Mutating a nanobody against a VapC family toxin

The target is a VapC family toxin of a type II toxin-antitoxin system from Xanthobacteraceae.

Target sequence: MTGFLLDTNVISELTRPDRNPRVVAFLDALEDGYVSVVTLHELAFGLERLQDGARRRALTEAVERFLALYSDRILSVHTPEAKAAAVLRAAQAQRGRGLHLADSLIAATALVHGLTLATRNTADFTGLGVALHDSFQA

Starting nanobody, numbered sequentially along the chain: QVQLQESGGGLVQAGGSLRLSCAGSGRTDGIKYYAWFRQAPGKEREFVSSISKKSGKTVYRDSVKGRFTIARDNAANAVYLQMNSLKPEDTAVYYCAAISLLYLKFYWGQGTQVTVSS

Here is the predicted structure of the unmutated complex.
Amino acid sequence: MTGFLLDTNVISELTRPDRNPRVVAFLDALEDGYVSVVTLHELAFGLERLQDGARRRALTEAVERFLALYSDRILSVHTPEAKAAAVLRAAQAQRGRGLHLADSLIAATALVHGLTLATRNTADFTGLGVALHDSFQA
Amino acid sequence: QVQLQESGGGLVQAGGSLRLSCAGSGRTDGIKYYAWFRQAPGKEREFVSSISKKSGKTVYRDSVKGRFTIARDNAANAVYLQMNSLKPEDTAVYYCAAISLLYLKFYWGQGTQVTVSS
């Protein structure tokens, strides 16, 4: 197993007071973690939606400090990722399934870089040819 | 739990070098990363560099790559930052940090002043 691409729900779990201890243990043991720029967008959007105030500022600061530890492992969407995501979306549409753009780009990023996608929602990614890890289960 | 004490700051001319040290004491189990941050007057504290306690893998802010080197000595509970080719824009208070994901905490030192004169 080469490394992990961390989905938004895995990283955002750290900001919850009732955070899943299995997710914490997984991240604590992990040395080869990556983050898609799409996940960075989703985290930033979630923070910008909060009411301006002390809570929003504290969460923003915590997330930014945590992501700084991954600063050389934030993966961008380039031509290979965009094309792979289109293939995944078209294939799912032919099977009568919807695949959201963000999920397709995250899955495509994992495929292009040979990474295992760590996520709570493994069912959303089943059958896409990407290796999956449910970080919320032992 | 872990307590951190920085040293090695001071005044240096542009182009010069300094080596910062950070001595750790107390419990370090559960610490995953050590890092250096800095804060210039009127600015927010910003990331400089980090090192994994276990693997020794390093990360650097782009503006310091090739000039700064982070190292750790786990037996001594110590972290170092070698700063070469210093520029006036490197002037800041430098903070050592220990990061625990288990406790979801950053443990900070008190900071050491670095001043780079032109």

All structures and binding outcomes here are computed predictions, with no affinity measurements behind them.

Round 1 tried K54H in CDR2, where the nanobody's Lys54 had no steady contact with the target. Predicted affinity decreased, and the mutant could not be placed on the target with confidence. The contacts did not explain the loss.

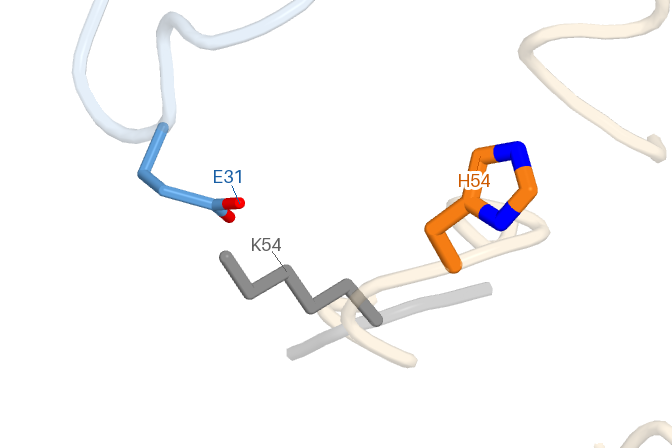
K54H near the target's Glu31, with the old side chain gray, the new one orange and target residues blue. Only one of the repeated predictions is pictured each time, with dashes for its possible hydrogen bonds; the description keeps to bonds found in a majority of the models.

Round 2 made S55G in CDR2. Ser55 had packed against the target's loop residue Glu31 and hydrogen-bonded to it. The mutation was predicted to diminish binding greatly. No reliable pose emerged, perhaps because glycine had no side chain to hold Glu31 and left the CDR more flexible.

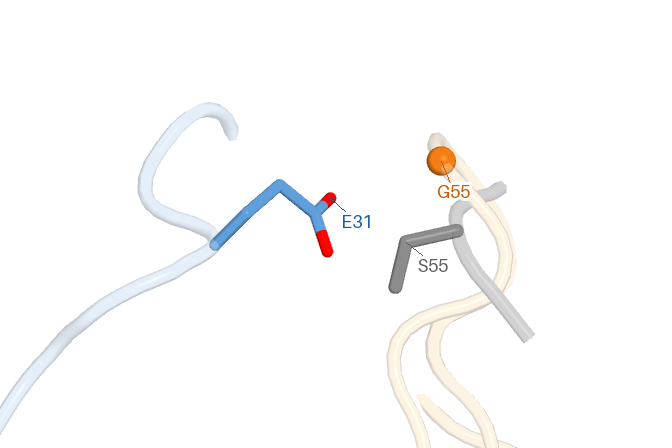
S55G and the target's Glu31.

Round 3 paired G30D in CDR1 with L101H in CDR3. Gly30 had no consistent partner, while Leu101 rested on the target's helical Leu27 and Phe66. The pair ranked far lower, with an uncertain binding position. A polar histidine may have suited that greasy patch poorly, though the aspartate could also have been responsible.

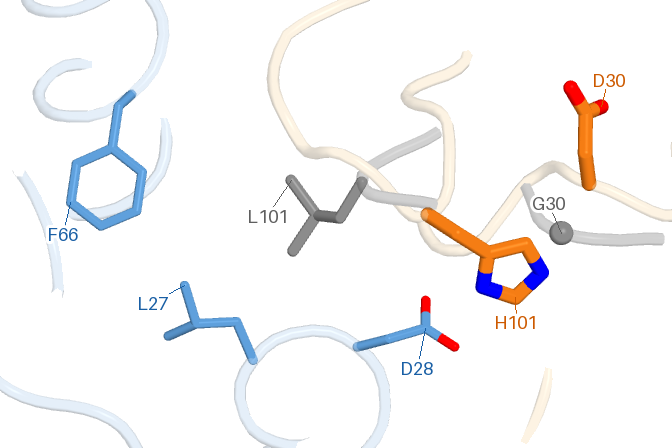
L101H and G30D with the target's Leu27, Asp28 and Phe66.

Round 4 combined I99L and L104I in CDR3. Ile99 grazed the target's Leu69, and Leu104 lay against its Leu14 and Arg19. These mutations were expected to hurt, and they gave no dependable pose. Both only moved a branch in the side chain, suggesting that shape mattered at one or both sites.

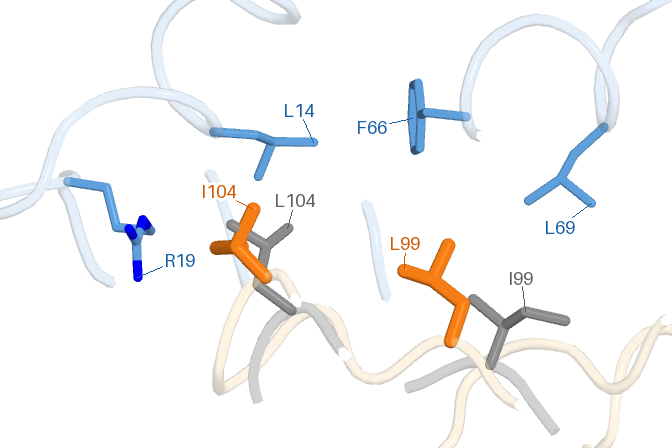
L104I and I99L with the target's Leu14, Arg19, Phe66 and Leu69.

Round 5 introduced S55F and K57Y in CDR2. Ser55 held the target's Glu31, and Lys57 sat near the similarly charged Arg73. Predicted affinity increased sharply, making this the best design so far. Phe55 spread across the target's Ala29, Leu30 and Glu31, while Tyr57 packed against Asp32, Asp72 and Arg73 and hydrogen-bonded to Asp72. Elsewhere, the nanobody's Tyr33 gained a hydrogen bond to Tyr70, its Phe37 reached Arg65, and its Leu101 reached Leu14. Broader packing and relief of charge repulsion probably helped, but the credit could not be divided.

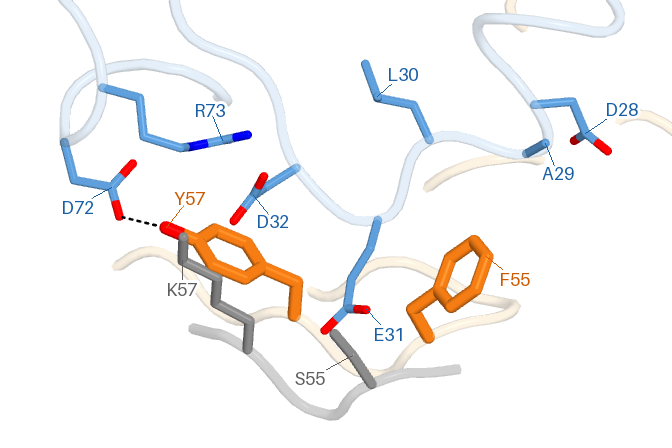
K57Y and S55F with the target's Asp28 through Asp32, Asp72 and Arg73.

Round 6 tested F55I, replacing the ring that covered the target's Ala29, Leu30 and Glu31. This was predicted to impair binding severely relative to the best design so far. Ile55 touched only Glu31, and the nanobody's Tyr57 lost contact with Asp32. Isoleucine apparently offered neither phenylalanine's reach nor serine's hydrogen bond.

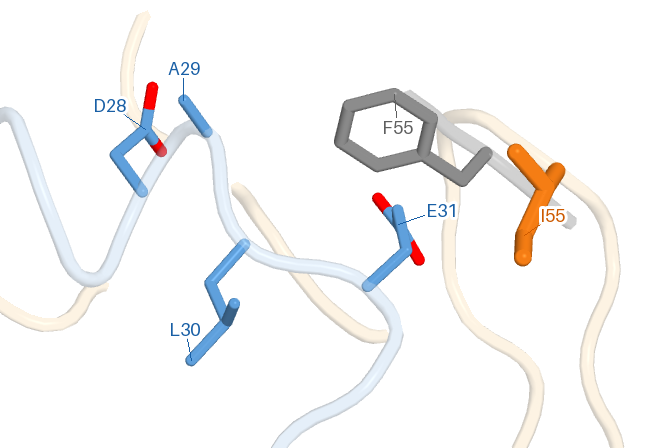
F55I with the target's Asp28 through Glu31.

Round 7 brought together F55Y, Y57D and L104R. Phe55 covered the target's Ala29 through Glu31, Tyr57 engaged Asp32, Asp72 and Arg73, and Leu104 by now nestled among Leu14, Thr15, Ala62, Val63 and Phe66. Predicted affinity decreased steeply. Tyr55 retained only Glu31, and Asp57 sat near the acidic Glu31 and Asp32. Arg104 hydrogen-bonded to the backbone of Leu14 and Arg16, but lost most of its hydrophobic neighbors and approached Arg19. Charge repulsion and lost packing were both plausible causes.

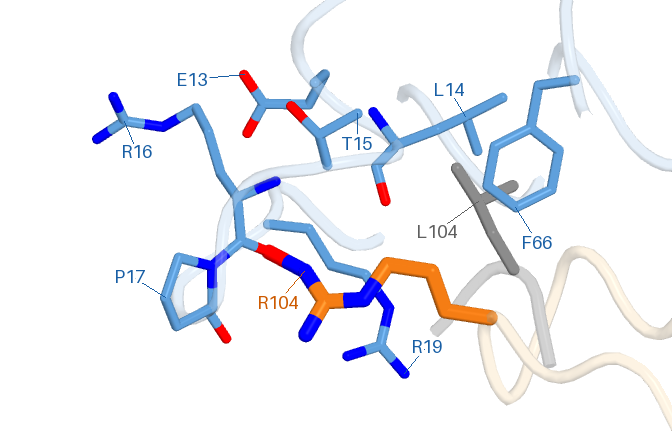
L104R, with the old nanobody overlaid on the new pose, beside the target's Glu13 through Pro17, Arg19 and Phe66.

Round 8 made F55K and Y103S. Phe55 lay over the target's Ala29 through Glu31, while Tyr103 in CDR3 packed on Pro17 and Arg19 and shared a backbone hydrogen bond with Leu14. The combination was expected to hurt considerably. Lys55 contacted only Glu31, forming a backbone hydrogen bond but no salt bridge, and Ser103 had no lasting contact. Removing either ring could have driven the drop.

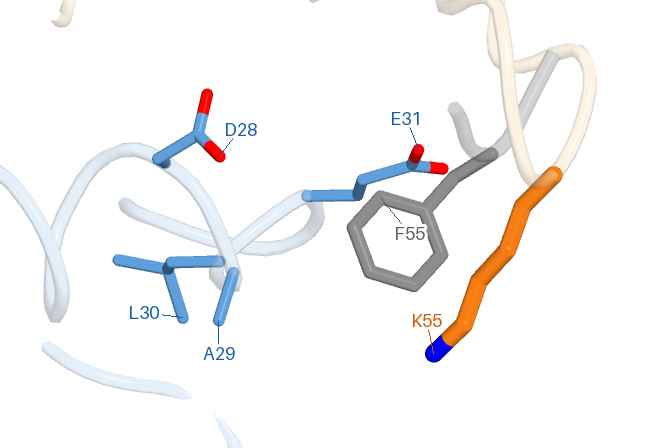
F55K with the target's Asp28 through Glu31.

Round 9 tried S50A and L104Y. Ser50 in CDR2 just brushed the target's Leu69, and Leu104 occupied the patch around Leu14 and Phe66. Predicted affinity was essentially unchanged, so neither mutation was kept. Ala50 remained peripheral, and Tyr104 kept Leu14, Thr15 and Phe66 but lost Ala62 and Val63. The site seemed to tolerate a ring, although the hydroxyl may have discouraged deeper seating.

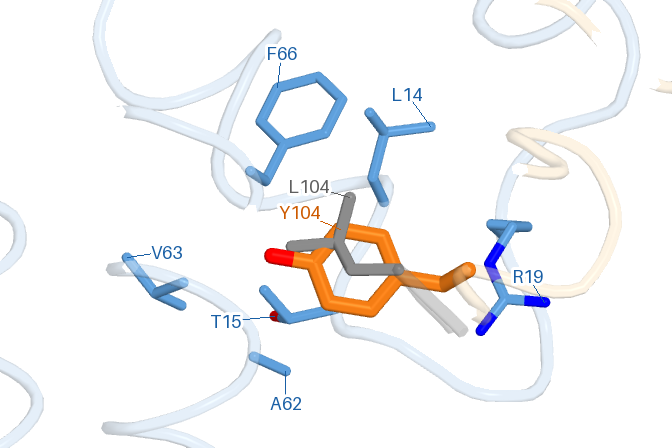
L104Y with the target's Leu14, Thr15, Arg19, Ala62, Val63 and Phe66.

Round 10 changed CDR3 with L102F, Y103F and L104F. Leu102 touched the target's Arg19 and Val24, Tyr103 met Leu14, Pro17 and Arg19, and Leu104 lay among Leu14, Thr15, Ala62, Val63 and Phe66. Together they were predicted to improve binding, and this became the best design so far. Phe102 kept Val24 and made a backbone hydrogen bond to Arg19, Phe103 merely skimmed Arg19, and Phe104 retained all of leucine's partners. The nanobody's Leu101 lost Leu14. A fuller hydrophobic fit at 104 may have contributed, but no mutation was isolated.

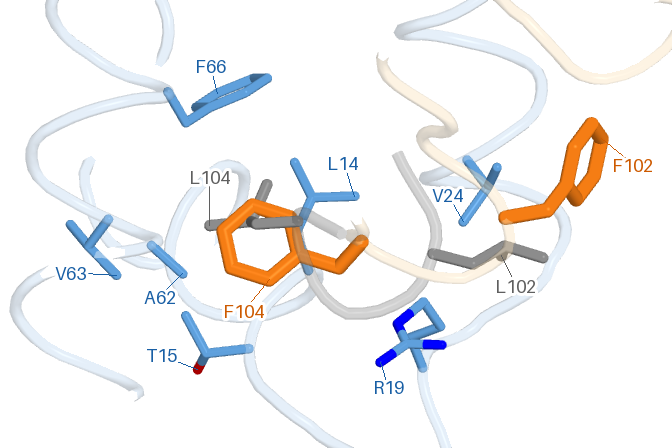
L104F and L102F with the target's Leu14, Thr15, Arg19, Val24, Ala62, Val63 and Phe66.

Round 11 tested I99K, where Ile99 now packed against the target's Leu69. It ranked much lower and yielded no trustworthy pose. Placing a charge against a nonpolar helix face was probably costly, as lysine would have to shed water to fit.

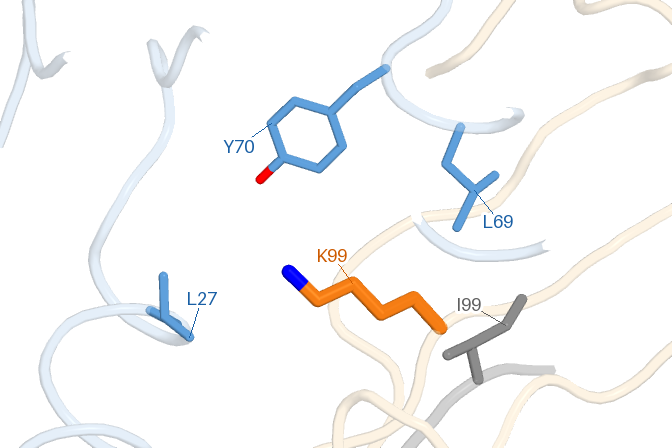
I99K with the target's Leu27, Leu69 and Tyr70.

Round 12 combined F55S, F102R and F103D. Phe55 covered the target's Ala29 through Glu31, Phe102 held Val24 and Arg19, and Phe103 hardly reached Arg19. The variant ranked about level with the best design so far and was set aside. Ser55 restored its hydrogen bond to Glu31, which also gained a salt bridge from the nanobody's Lys32 and a hydrogen bond from its Ser52. Arg102 kept the earlier contacts and added a salt bridge to Asp28, while Asp103 stayed marginal. These polar bonds may have offset the lost packing.

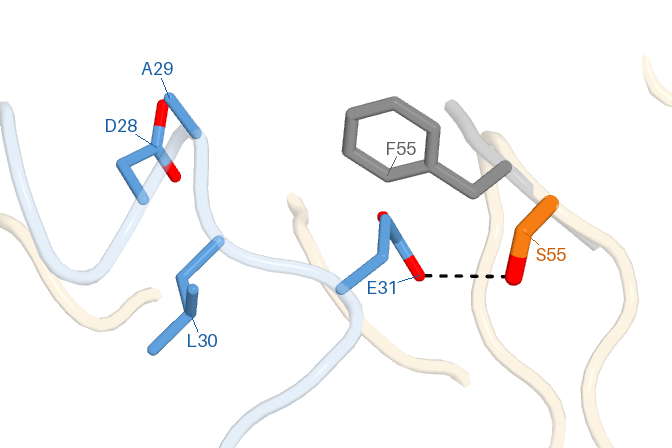
F55S with the target's Asp28 through Glu31.

Round 13 paired F55N with L101K. Phe55 rested on the target's Ala29 through Glu31, and Leu101 on Leu27, Asp28 and Phe66. A large decrease in affinity was predicted, and the pose was unresolved. As in round 3, a polar residue at 101 may have spoiled hydrophobic packing, but again a second mutation clouded the comparison.

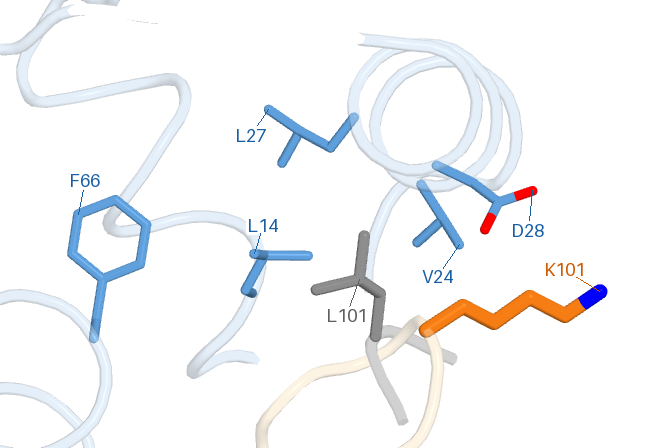
L101K with the target's Leu14, Val24, Leu27, Asp28 and Phe66.

Round 14 made F55V and V59T in CDR2, where Phe55 spanned the target's Ala29 through Glu31 and Val59 leaned on Asp72. They were predicted to impair binding heavily. Val55 reached only Glu31, Thr59 made only glancing contacts, and the nanobody's Tyr57 lost its hydrogen bond to Asp72. Valine probably shared isoleucine's shortcomings, though threonine may have added to the damage.

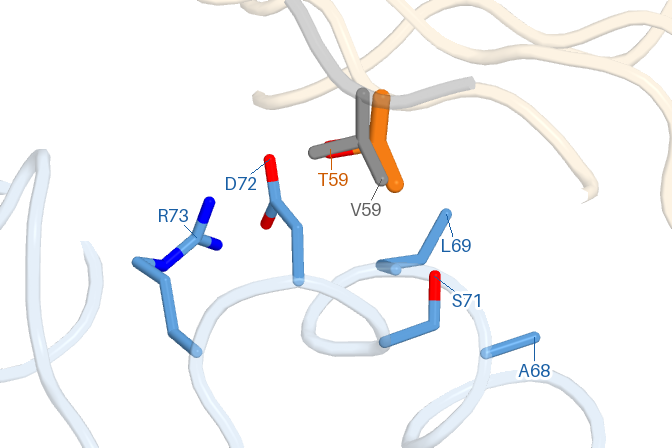
V59T with the target's Ala68, Leu69, Ser71, Asp72 and Arg73.

Round 15 tried F102R alone. Phe102 packed on the target's Val24 and hydrogen-bonded through its backbone to Arg19. The mutation was predicted to boost binding and was kept. Arg102 preserved that bond but left Val24, and the nanobody's Leu101 regained Leu14. The Asp28 salt bridge of round 12 did not appear, so the contacts only partly explained the gain. In hindsight, F55S and F103D together had probably cancelled this benefit.

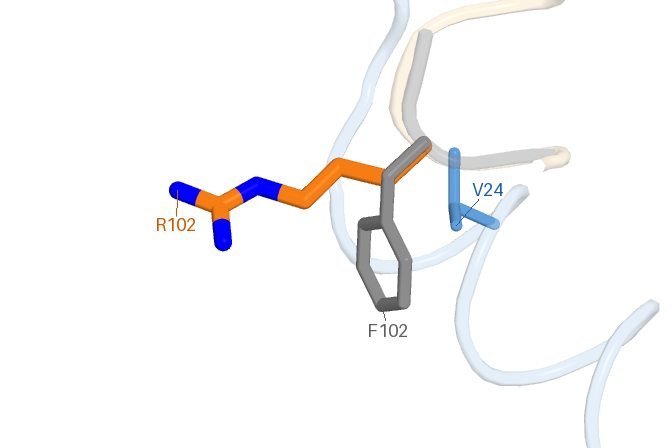
F102R beside the target's Val24.

That made the round 15 design the best overall. Carrying S55F, K57Y, L102R, Y103F and L104F, it ranked far higher than the start and had a confidently predicted interface.

Final sequence: QVQLQESGGGLVQAGGSLRLSCAGSGRTDGIKYYAWFRQAPGKEREFVSSISKKFGYTVYRDSVKGRFTIARDNAANAVYLQMNSLKPEDTAVYYCAAISLRFFKFYWGQGTQVTVSS

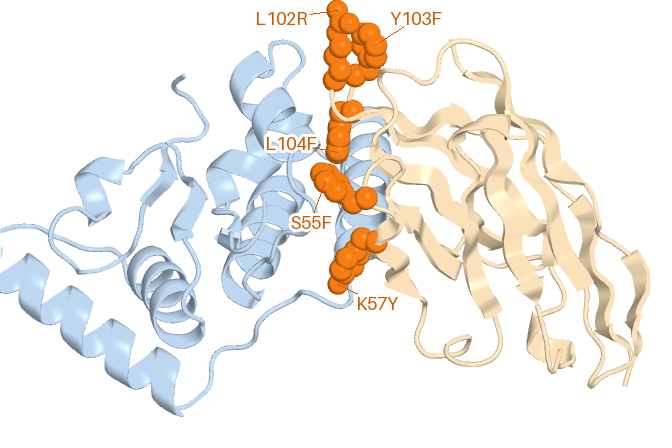
The final complex, with the target pale blue, the nanobody pale orange and side chains differing from the start as orange spheres.

For this target, the predictions favor hydrophobic CDR3 side chains against the helices: Ile99 by the target's Leu69, Leu101 on Leu14, Leu27 and Phe66, and Phe104 among Leu14, Thr15, Ala62, Val63 and Phe66. Position 102 bonds to Arg19 through its backbone and does better with arginine than phenylalanine, while 103 ends up peripheral.

In CDR2, they favor Phe55 over the target's Ala29 through Glu31, with serine a possible fallback, and Tyr57 and Val59 against Asp72. Supporting contacts, never mutated, come from the nanobody's Lys32 at the backbone of Asp28 and Leu30, its Tyr33 at Leu69 and Tyr70, its Phe47 at Ala68 and Leu69, and its Phe37, Phe106 and Trp108 around Arg65.

The predictions argue against glycine or isoleucine at 55, histidine at 54 and lysine at 99. Less certainly, since these came with other mutations, they discourage valine at 55, aspartate at 57, polar residues at 101 and arginine at 104.